# Mutating a minibinder against a putative enzyme from Alphaproteobacteria

The target was a putative enzyme from Alphaproteobacteria: MKQLLLLRHAKSSWDDPKLADFDRPLAPRGLKTAPLIGRELARRGWLPELALVSPALRTRDTWRLVSAELPKHLPAEFAETLYEATAATVLARVRQAKATSLLVVGHNPGLQHFALRLAGAGSDADVFREIEAKFPTAALARFTIDGDWANLDFGDARLTHCIRPKELH

The starting minibinder was: MSKREEYDEYMEELEKEGYAMEKAVYEELQDRVEEGKITERELRRLYEQFDDEIEDYIDEADDYEDNPEDFEFPDSSELRDMARDFLAER

Here is the predicted structure of the unmutated complex.
Amino acid sequence: MKQLLLLRHAKSSWDDPKLADFDRPLAPRGLKTAPLIGRELARRGWLPELALVSPALRTRDTWRLVSAELPKHLPAEFAETLYEATAATVLARVRQAKATSLLVVGHNPGLQHFALRLAGAGSDADVFREIEAKFPTAALARFTIDGDWANLDFGDARLTHCIRPKELH
Amino acid sequence: MSKREEYDEYMEELEKEGYAMEKAVYEELQDRVEEGKITERELRRLYEQFDDEIEDYIDEADDYEDNPEDFEFPDSSELRDMARDFLAER
């Protein structure tokens, strides 16, 4: 059984309108919330072995802050295709993974759409409705998968949890 | 109803309305892609920008969680106005 964790980057800043979107940094609120998500992963024992991370500054910094709170180093692969990826593009990249516990750090709307389309039989209906309603910055969705990554398709994963930063102390 | 209870209800409705406006904006942007007015990449960037504006608005209200007695309830149409203005400017 494999674990898939989907994390939308933490709150980013629009303070400097001259920055390219790729270079927008985290906002102060995002700097505060990303470590909380990392601590929650550690507390629950939901430990990824590998992160697939969009190379945008906001997604890289979200991964860095989350990783700093984990008990072991979390290696990352920075994938250009994850920058503003569609659901299909995220699936294609996940299919190439070899780790048994995987974290993806990405962007909406593609990441939210991926979560909703990936959820299949045995998924928690209340969690599905929460994600369908909103998947805010620094929200994390957790799936379990019984097969190989290479054969993963939409509808094949069991959605188990969604964590939102406002729920964390 | 206490101020705490009014605030909690307001925040629940605010998040619900924010979601509704994000969906409405996304659907309009999809129509513009189908009409050839913007690309799919432009849709995703515009949607993320609007989502961030809605989150900023909600975050300002959420900052009163520990002192709701200081919160001033805004006009109920403000999120709809934000969505309308966002789409009109783009």
């Amino acid at each position: 059984m494999k674990q898939l964790l989907l994390l939308r980057h933490a709150k980013s800043s629009w303070d400097d309108p001259k920055l390219a979107d790729f270079d927008r940094p985290l906002a102060p609120r995002g700097l505060k919330t990303a470590p909380l998500i990392g601590r929650e992963l550690a507390r629950r024992g939901w430990l990824p072995e590998l992160a697939l991370v969009s190379p945008a500054l906001r997604t890289r910094d979200t991964w860095r802050l989350v990783s700093a709170e984990l008990p072991k180093h979390l290696p990352a692969e920075f994938a250009e295709t994850l920058y503003e990826a569609t659901a299909a593009t995220v699936l294609a990249r996940v299919r190439q993974a070899k780790a048994t516990s995987l974290l993806v750090v990405g962007h909406n709307p593609g990441l939210q759409h991926f979560a909703l389309r990936l959820a299949g039989a045995g998924s928690d209906a209340d969690v599905f409705r929460e994600i369908e309603a909103k998947f805010p910055t620094a929200a994390l969705a957790r799936f379990t998968i019984d097969g190989d990554w290479a054969n993963l398709d939409f509808g094949d994963a069991r959605l188990t949890h969604c964590i939102r930063p406002k729920e964390l102390h | 109803m206490s101020k705490r209870e009014e605030y909690d209800e307001y925040m629940e409705e605010l998040e619900k309305e924010g979601y509704a406006m994000e969906k409405a904006v996304y659907e309009e942007l999809q129509d513009r892609v189908e009409e050839g007015k913007i690309t799919e990449r432009e849709l995703r960037r515009l949607y993320e920008q609007f989502d961030d504006e809605i989150e900023d608005y909600i975050d300002e209200a959420d900052d009163y969680e520990d002192n709701p007695e200081d919160f001033e309830f805004p006009d109920s149409s403000e999120l709809r106005d934000m969505a309308r203005d966002f789409l009109a400017e783009r």

All structures and binding outcomes here are computed predictions, not measurements.

## E22->D and E48->V

Together, E22->D and E48->V seemed to diminish predicted affinity. Binder E48, on helix 2, had formed salt bridges with target R24 and R58 and a hydrogen bond with H9, whereas binder E22, on helix 1, had no stable contact. The variant could not be placed reliably. Losing the carboxylate at 48 was a plausible cause, though neither mutation was tested alone. Both were dropped.

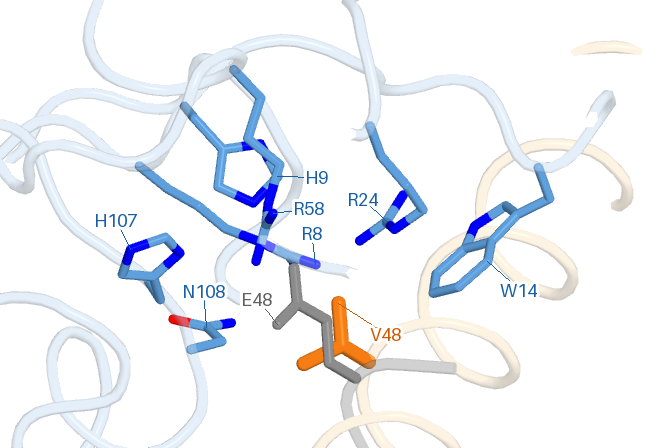
E48->V near target H9, R24 and R58, with the old side chain gray, the new one orange and target residues blue. These views use one predicted model apiece and draw its polar contacts as dashes; the text goes by what most predictions agree on, which may be fewer bonds.

## D51->S and E53->K

With D51->S and E53->K, the modelled complex was likely tighter than with the parent sequence. On helix 2, S51 only grazed target R8, where aspartate had made a salt bridge, and K53 came within reach of target W14. Elsewhere, binder D59 gained a bridge to target K11, while binder E48 lost both its bridge to target R24 and its unfavorable proximity to target E84. Neither mutation could be credited alone, and both were carried forward.

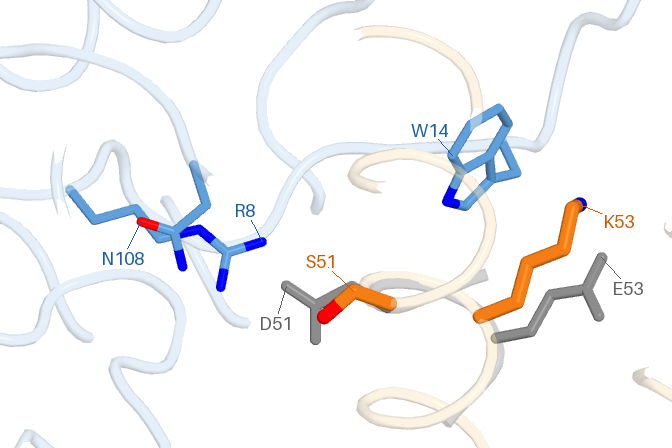
D51->S and E53->K with target R8, W14 and N108.

## E15->L and Y26->N

Carrying E15->L and Y26->N, the binder formed a predicted interaction that roughly matched that of the parent sequence. Helix 1 lost the salt bridge from E15 to target K134 and the faint contact from Y26 to target H113. These may have been dispensable, or offset by new bridges from binder E48 and E55 to target R8 and K11, respectively. The parent sequence stayed.

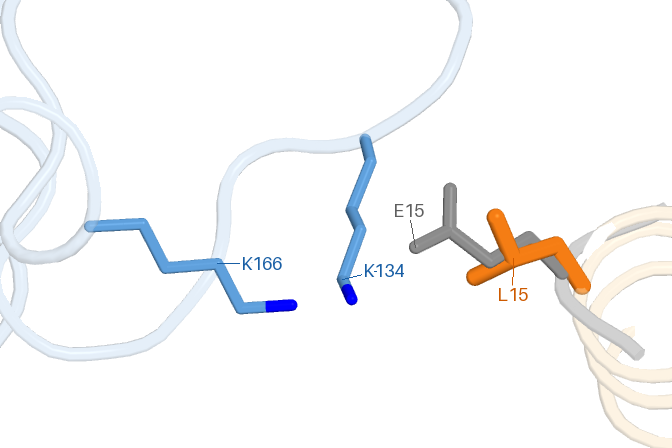
E15->L with target K134 and K166.

## D52->H and D59->E

The design with D52->H and D59->E was predicted to bind far less strongly than the parent sequence. On helix 2, E59 preserved the bridges to target K11 and R29. Binder H52 gained hydrogen bonds to target W14 and the S12 backbone but lacked the aspartate's bridges to R8 and R24. That pointed to the lost charge at 52, without isolating it.

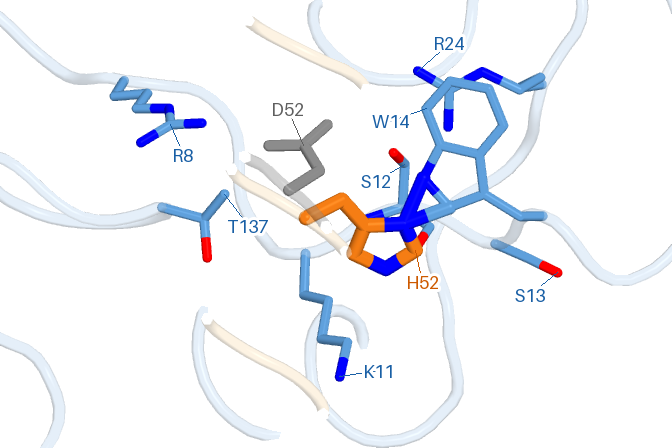
D52->H among target R8, S12, W14 and R24.

## D56->Q

Per the model, D56->Q probably impaired recognition of the target. This helix 2 aspartate had formed a salt bridge with target K11. Neutral glutamine merely rested against the lysine, suggesting that the charge mattered.

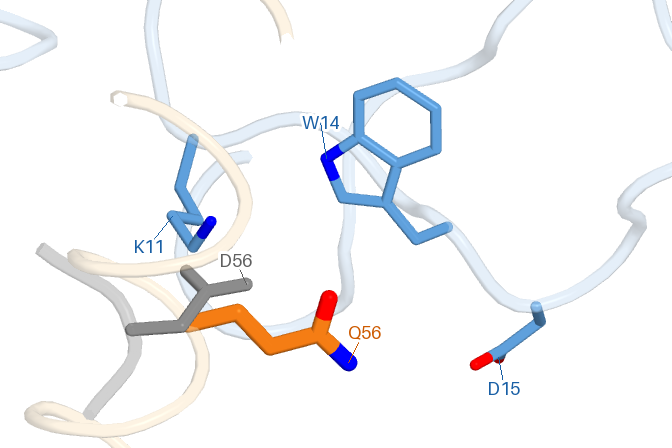
D56->Q with target K11, W14 and D15.

## E55->M

E55->M seemed to diminish predicted affinity sharply. Methionine still lay against target P136 and T137, but the helix 2 glutamate's hydrogen bonds to the T137 side chain and backbone were gone. Nonpolar contact apparently could not replace them.

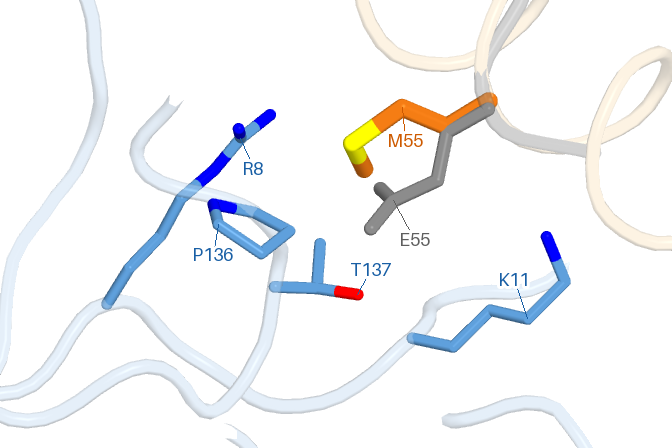
E55->M beside target P136 and T137.

## Y47->A and D62->E

The modelled complex bearing Y47->A and D62->E was likely no different in strength from that of the parent sequence. Both helix 2 positions kept their roles: alanine still touched target P109, and glutamate still paired with target K166. Neither mutation was kept.

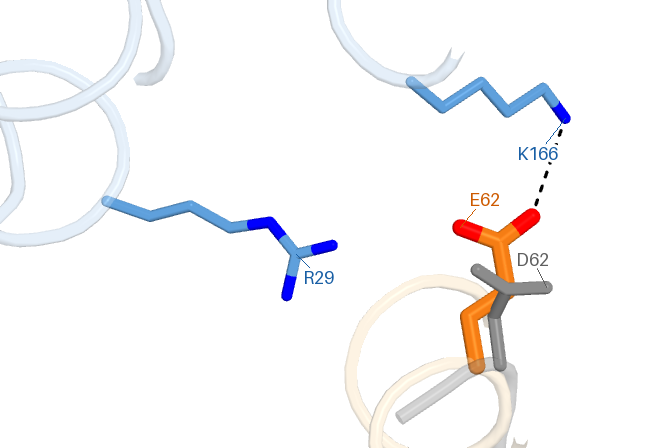
D62->E with target R29 and K166.

## E48->R

With E48->R, the computed interaction was far weaker than that of the parent sequence. The glutamate had bridged to target R58, hydrogen-bonded to H9 and nestled against H107 and N108. No dependable binding geometry emerged for the variant, presumably because a long cation suited neither the space nor the nearby target arginine.

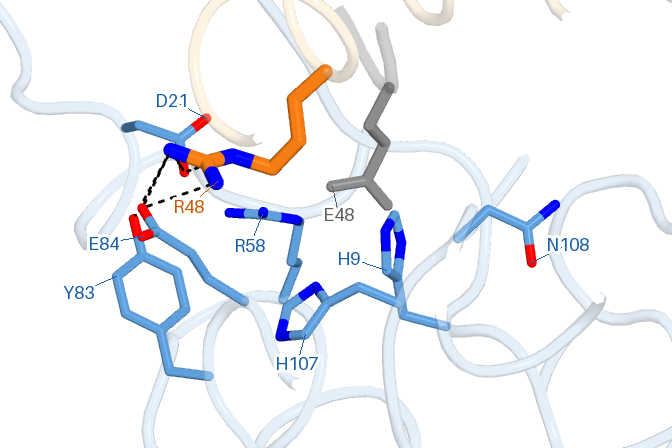
E48->R among target H9, R58, H107 and N108.

## Y47->M

The Y47->M variant was expected to bind much less strongly than the parent sequence. Tyrosine had leaned on target P109, while the methionine design could not be positioned with confidence. Since alanine had been tolerated alongside D62->E, losing the ring did not readily explain this result.

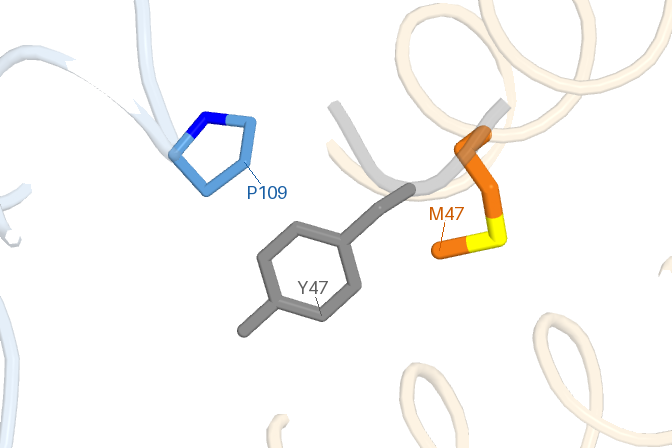
Y47->M beside target P109.

## Y19->N

According to the model, Y19->N probably enhanced recognition of the target. The helix 1 tyrosine had rested on target A133, whereas asparagine made no lasting contact. Binder E48 gained a salt bridge to target R8, so the benefit may have come indirectly, through a shift in how helix 2 sat. N19 joined the parent sequence.

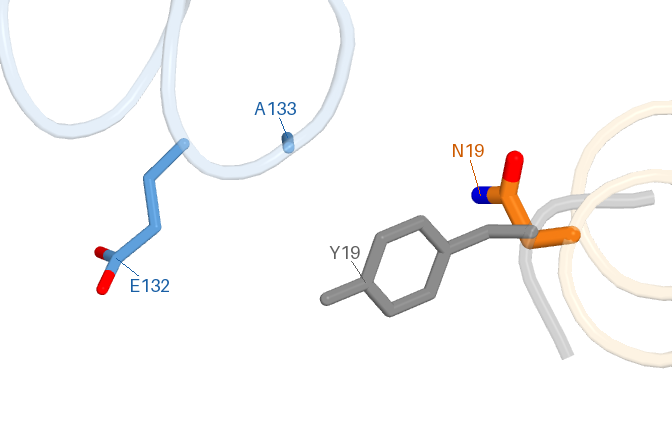
Y19->N near target E132 and A133.

## K53->E and D63->S

K53->E with D63->S appeared to reduce predicted affinity greatly. Reverting binder position 53 removed its packing against target W14, and serine at 63, farther along helix 2, gave up the bridge to target R29. Binder E48 also traded target R8 for R24 and came close to the like-charged target E84. Either mutation could have been responsible.

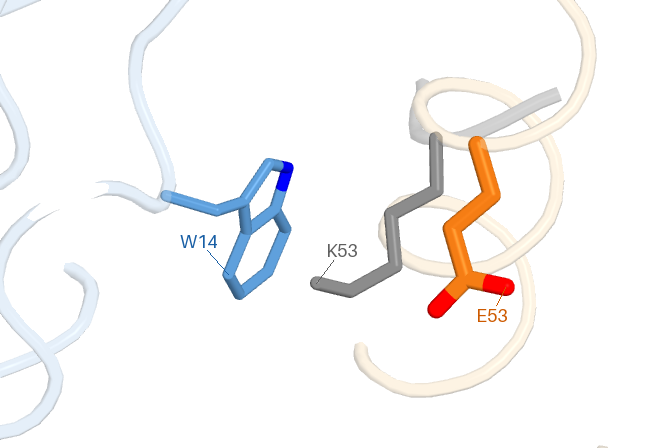
K53->E beside target W14.

## R44->H

The modelled complex with R44->H was likely looser than with the parent sequence. From helix 2, arginine had hydrogen-bonded to the target E84 backbone and lain across T86 and P109. Histidine touched only E84, and binder Q49 lost its hydrogen bond to target D21. The shorter side chain seemed to cover too little of this patch.

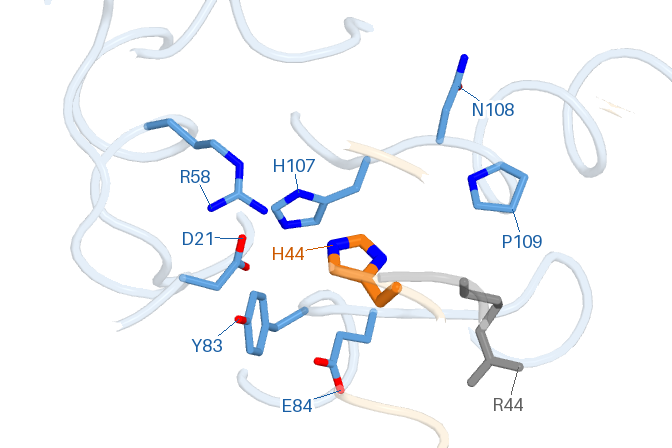
R44->H near target D21, E84 and P109.

## Y47->R

Carrying Y47->R, the binder made a weaker predicted interaction than the parent sequence did. Arginine still contacted target P109, although binder D59 stopped packing against target R29. These small changes offered no clear explanation.

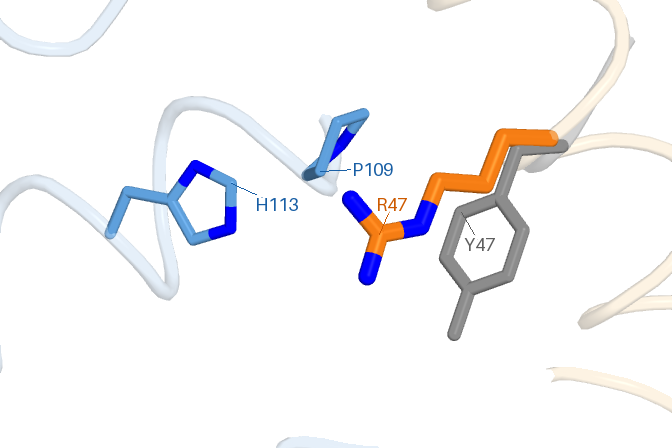
Y47->R with target P109 and H113.

## E55->L

The E55->L design was computed to bind far less strongly than the parent sequence. Glutamate had bridged to target R8 and hydrogen-bonded to T137, and the leucine variant had no trustworthy placement. As with methionine, the likely problem was a nonpolar side chain facing polar partners.

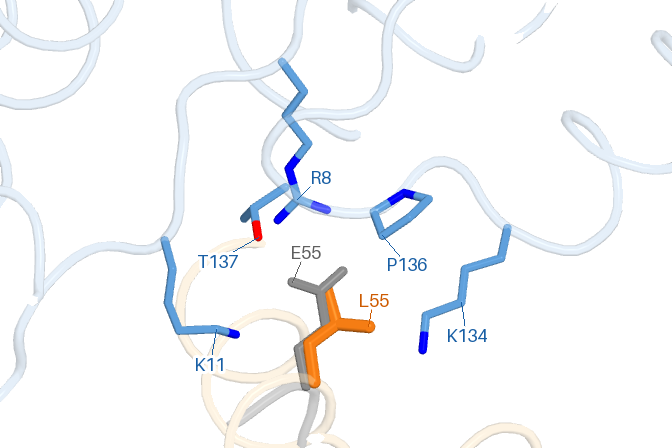
E55->L, overlaid on the parent sequence's pose, with target R8, P136 and T137.

## D52->L

Per the model, D52->L probably impaired recognition severely. Leucine settled against target H9 and W14 but could not keep the aspartate's bridges to R8 and R24. Binder E48 also lost its bridge to target R8 and its contacts with N108. Like histidine, leucine suggested that packing at 52 was a poor substitute for a carboxylate.

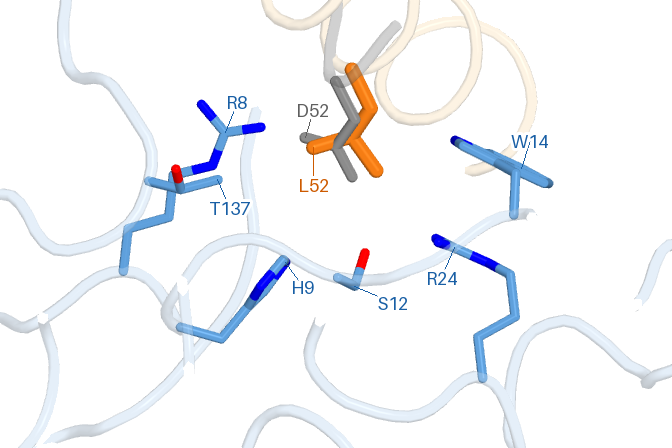
D52->L among target R8, H9, W14 and R24.

## R41->E

R41->E seemed to lower predicted affinity. This helix 2 arginine had paired with target E84 and hydrogen-bonded to the Y83 backbone, whereas glutamate only brushed Y83. Binder R45 also lost its bridge to target E84, consistent with that acid preferring positive neighbors.

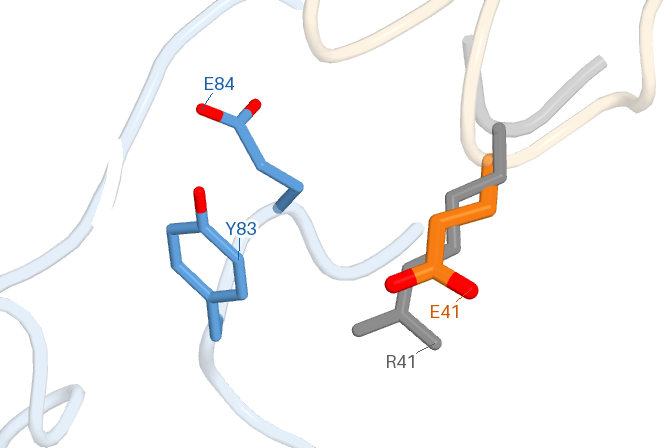
R41->E with target Y83 and E84.

## R44->Y and E48->D

With R44->Y and E48->D, the modelled complex was likely much tighter than with the parent sequence. Tyrosine gave up the arginine's hydrogen bond to the target backbone but spread over target E84, A85, T86, P109 and G110. Aspartate retained the bridges to target R8 and R58 and the hydrogen bonds to H9, H107 and the N108 backbone, and its own backbone now bonded to R8.

Nearby, binder S51 gained a hydrogen bond to target R8, binder E55 lost its bridge to that arginine, and binder D52 switched from target R8 and R24 to K11. A broad ring and a shorter acid may have seated the helix more snugly, but their contributions were not separated. Both were carried forward.

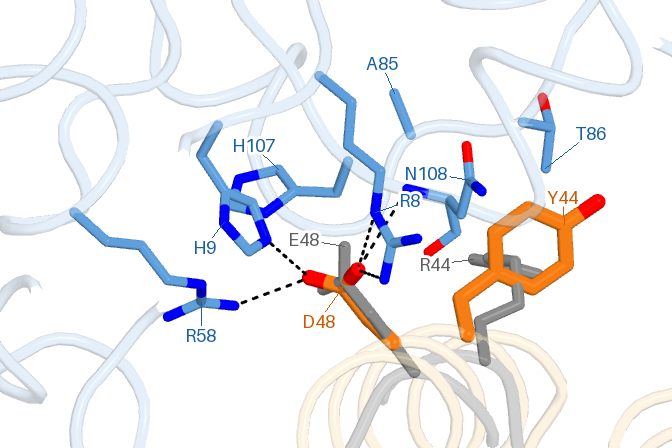
R44->Y and E48->D with target R8, H9, R58, A85, T86, H107 and N108.

## D52->H

Carrying D52->H alone, the binder formed a far weaker predicted interaction than the parent sequence did. Histidine kept the hydrogen bonds to target S12 but lost the bridge to K11 and the hydrogen bond to W14. Binder D48 also lost its hydrogen bonds to target H9 and H107 and approached the like-charged target D21. The bulkier, largely neutral ring apparently disturbed the neighboring helical turn as well.

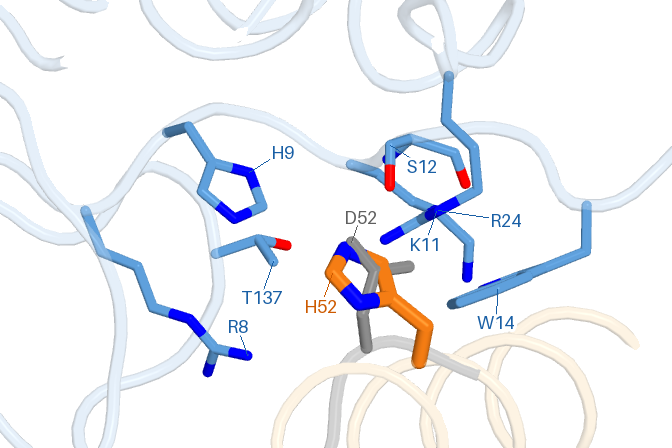
D52->H among target H9, K11, S12 and W14.

## What the target wants from a binder

The best design carried Y19->N, R44->Y, E48->D, D51->S and E53->K, and was predicted to bind far better than the start: MSKREEYDEYMEELEKEGNAMEKAVYEELQDRVEEGKITERELYRLYDQFSDKIEDYIDEADDYEDNPEDFEFPDSSELRDMARDFLAER

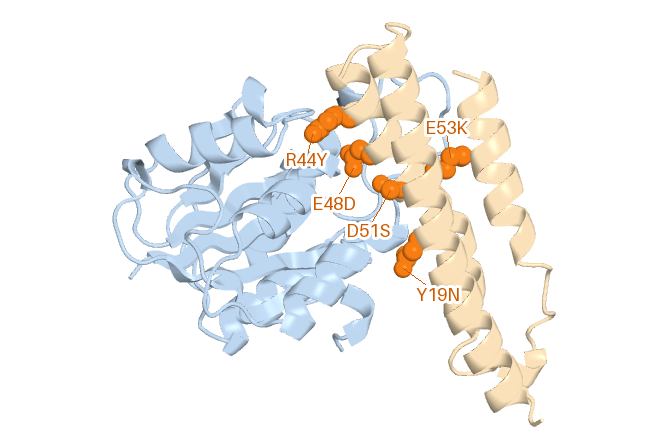
The final complex, with the target pale blue, the binder pale orange and side chains that differ from the start as orange spheres.

The predictions favor an interface carried by helix 2 and centered on acids at binder positions 48, 52 and 55. In the best design, these faced target R8, H9, R58 and H107 (position 48), K11, S12 and W14 (position 52), and T137 (position 55). Every design that removed one of these carboxylates fared worse, even when packing survived. Acids also appear to suit binder position 56, facing target K11, and, on less direct evidence, 59 and 63, facing target R29.

Earlier in the helix, the predictions favor positive charge at 41 opposite target E84, broad coverage from tyrosine at 44 paired with aspartate at 48, and serine at 51 paired with lysine at 53. Helix 1 contacts appear less important, with asparagine preferred over tyrosine at 19. The predictions argue against hydrophobic or basic replacements for the central acids, glutamate at 41, histidine at 44 or 52, methionine or arginine at 47, and glutamine at 56.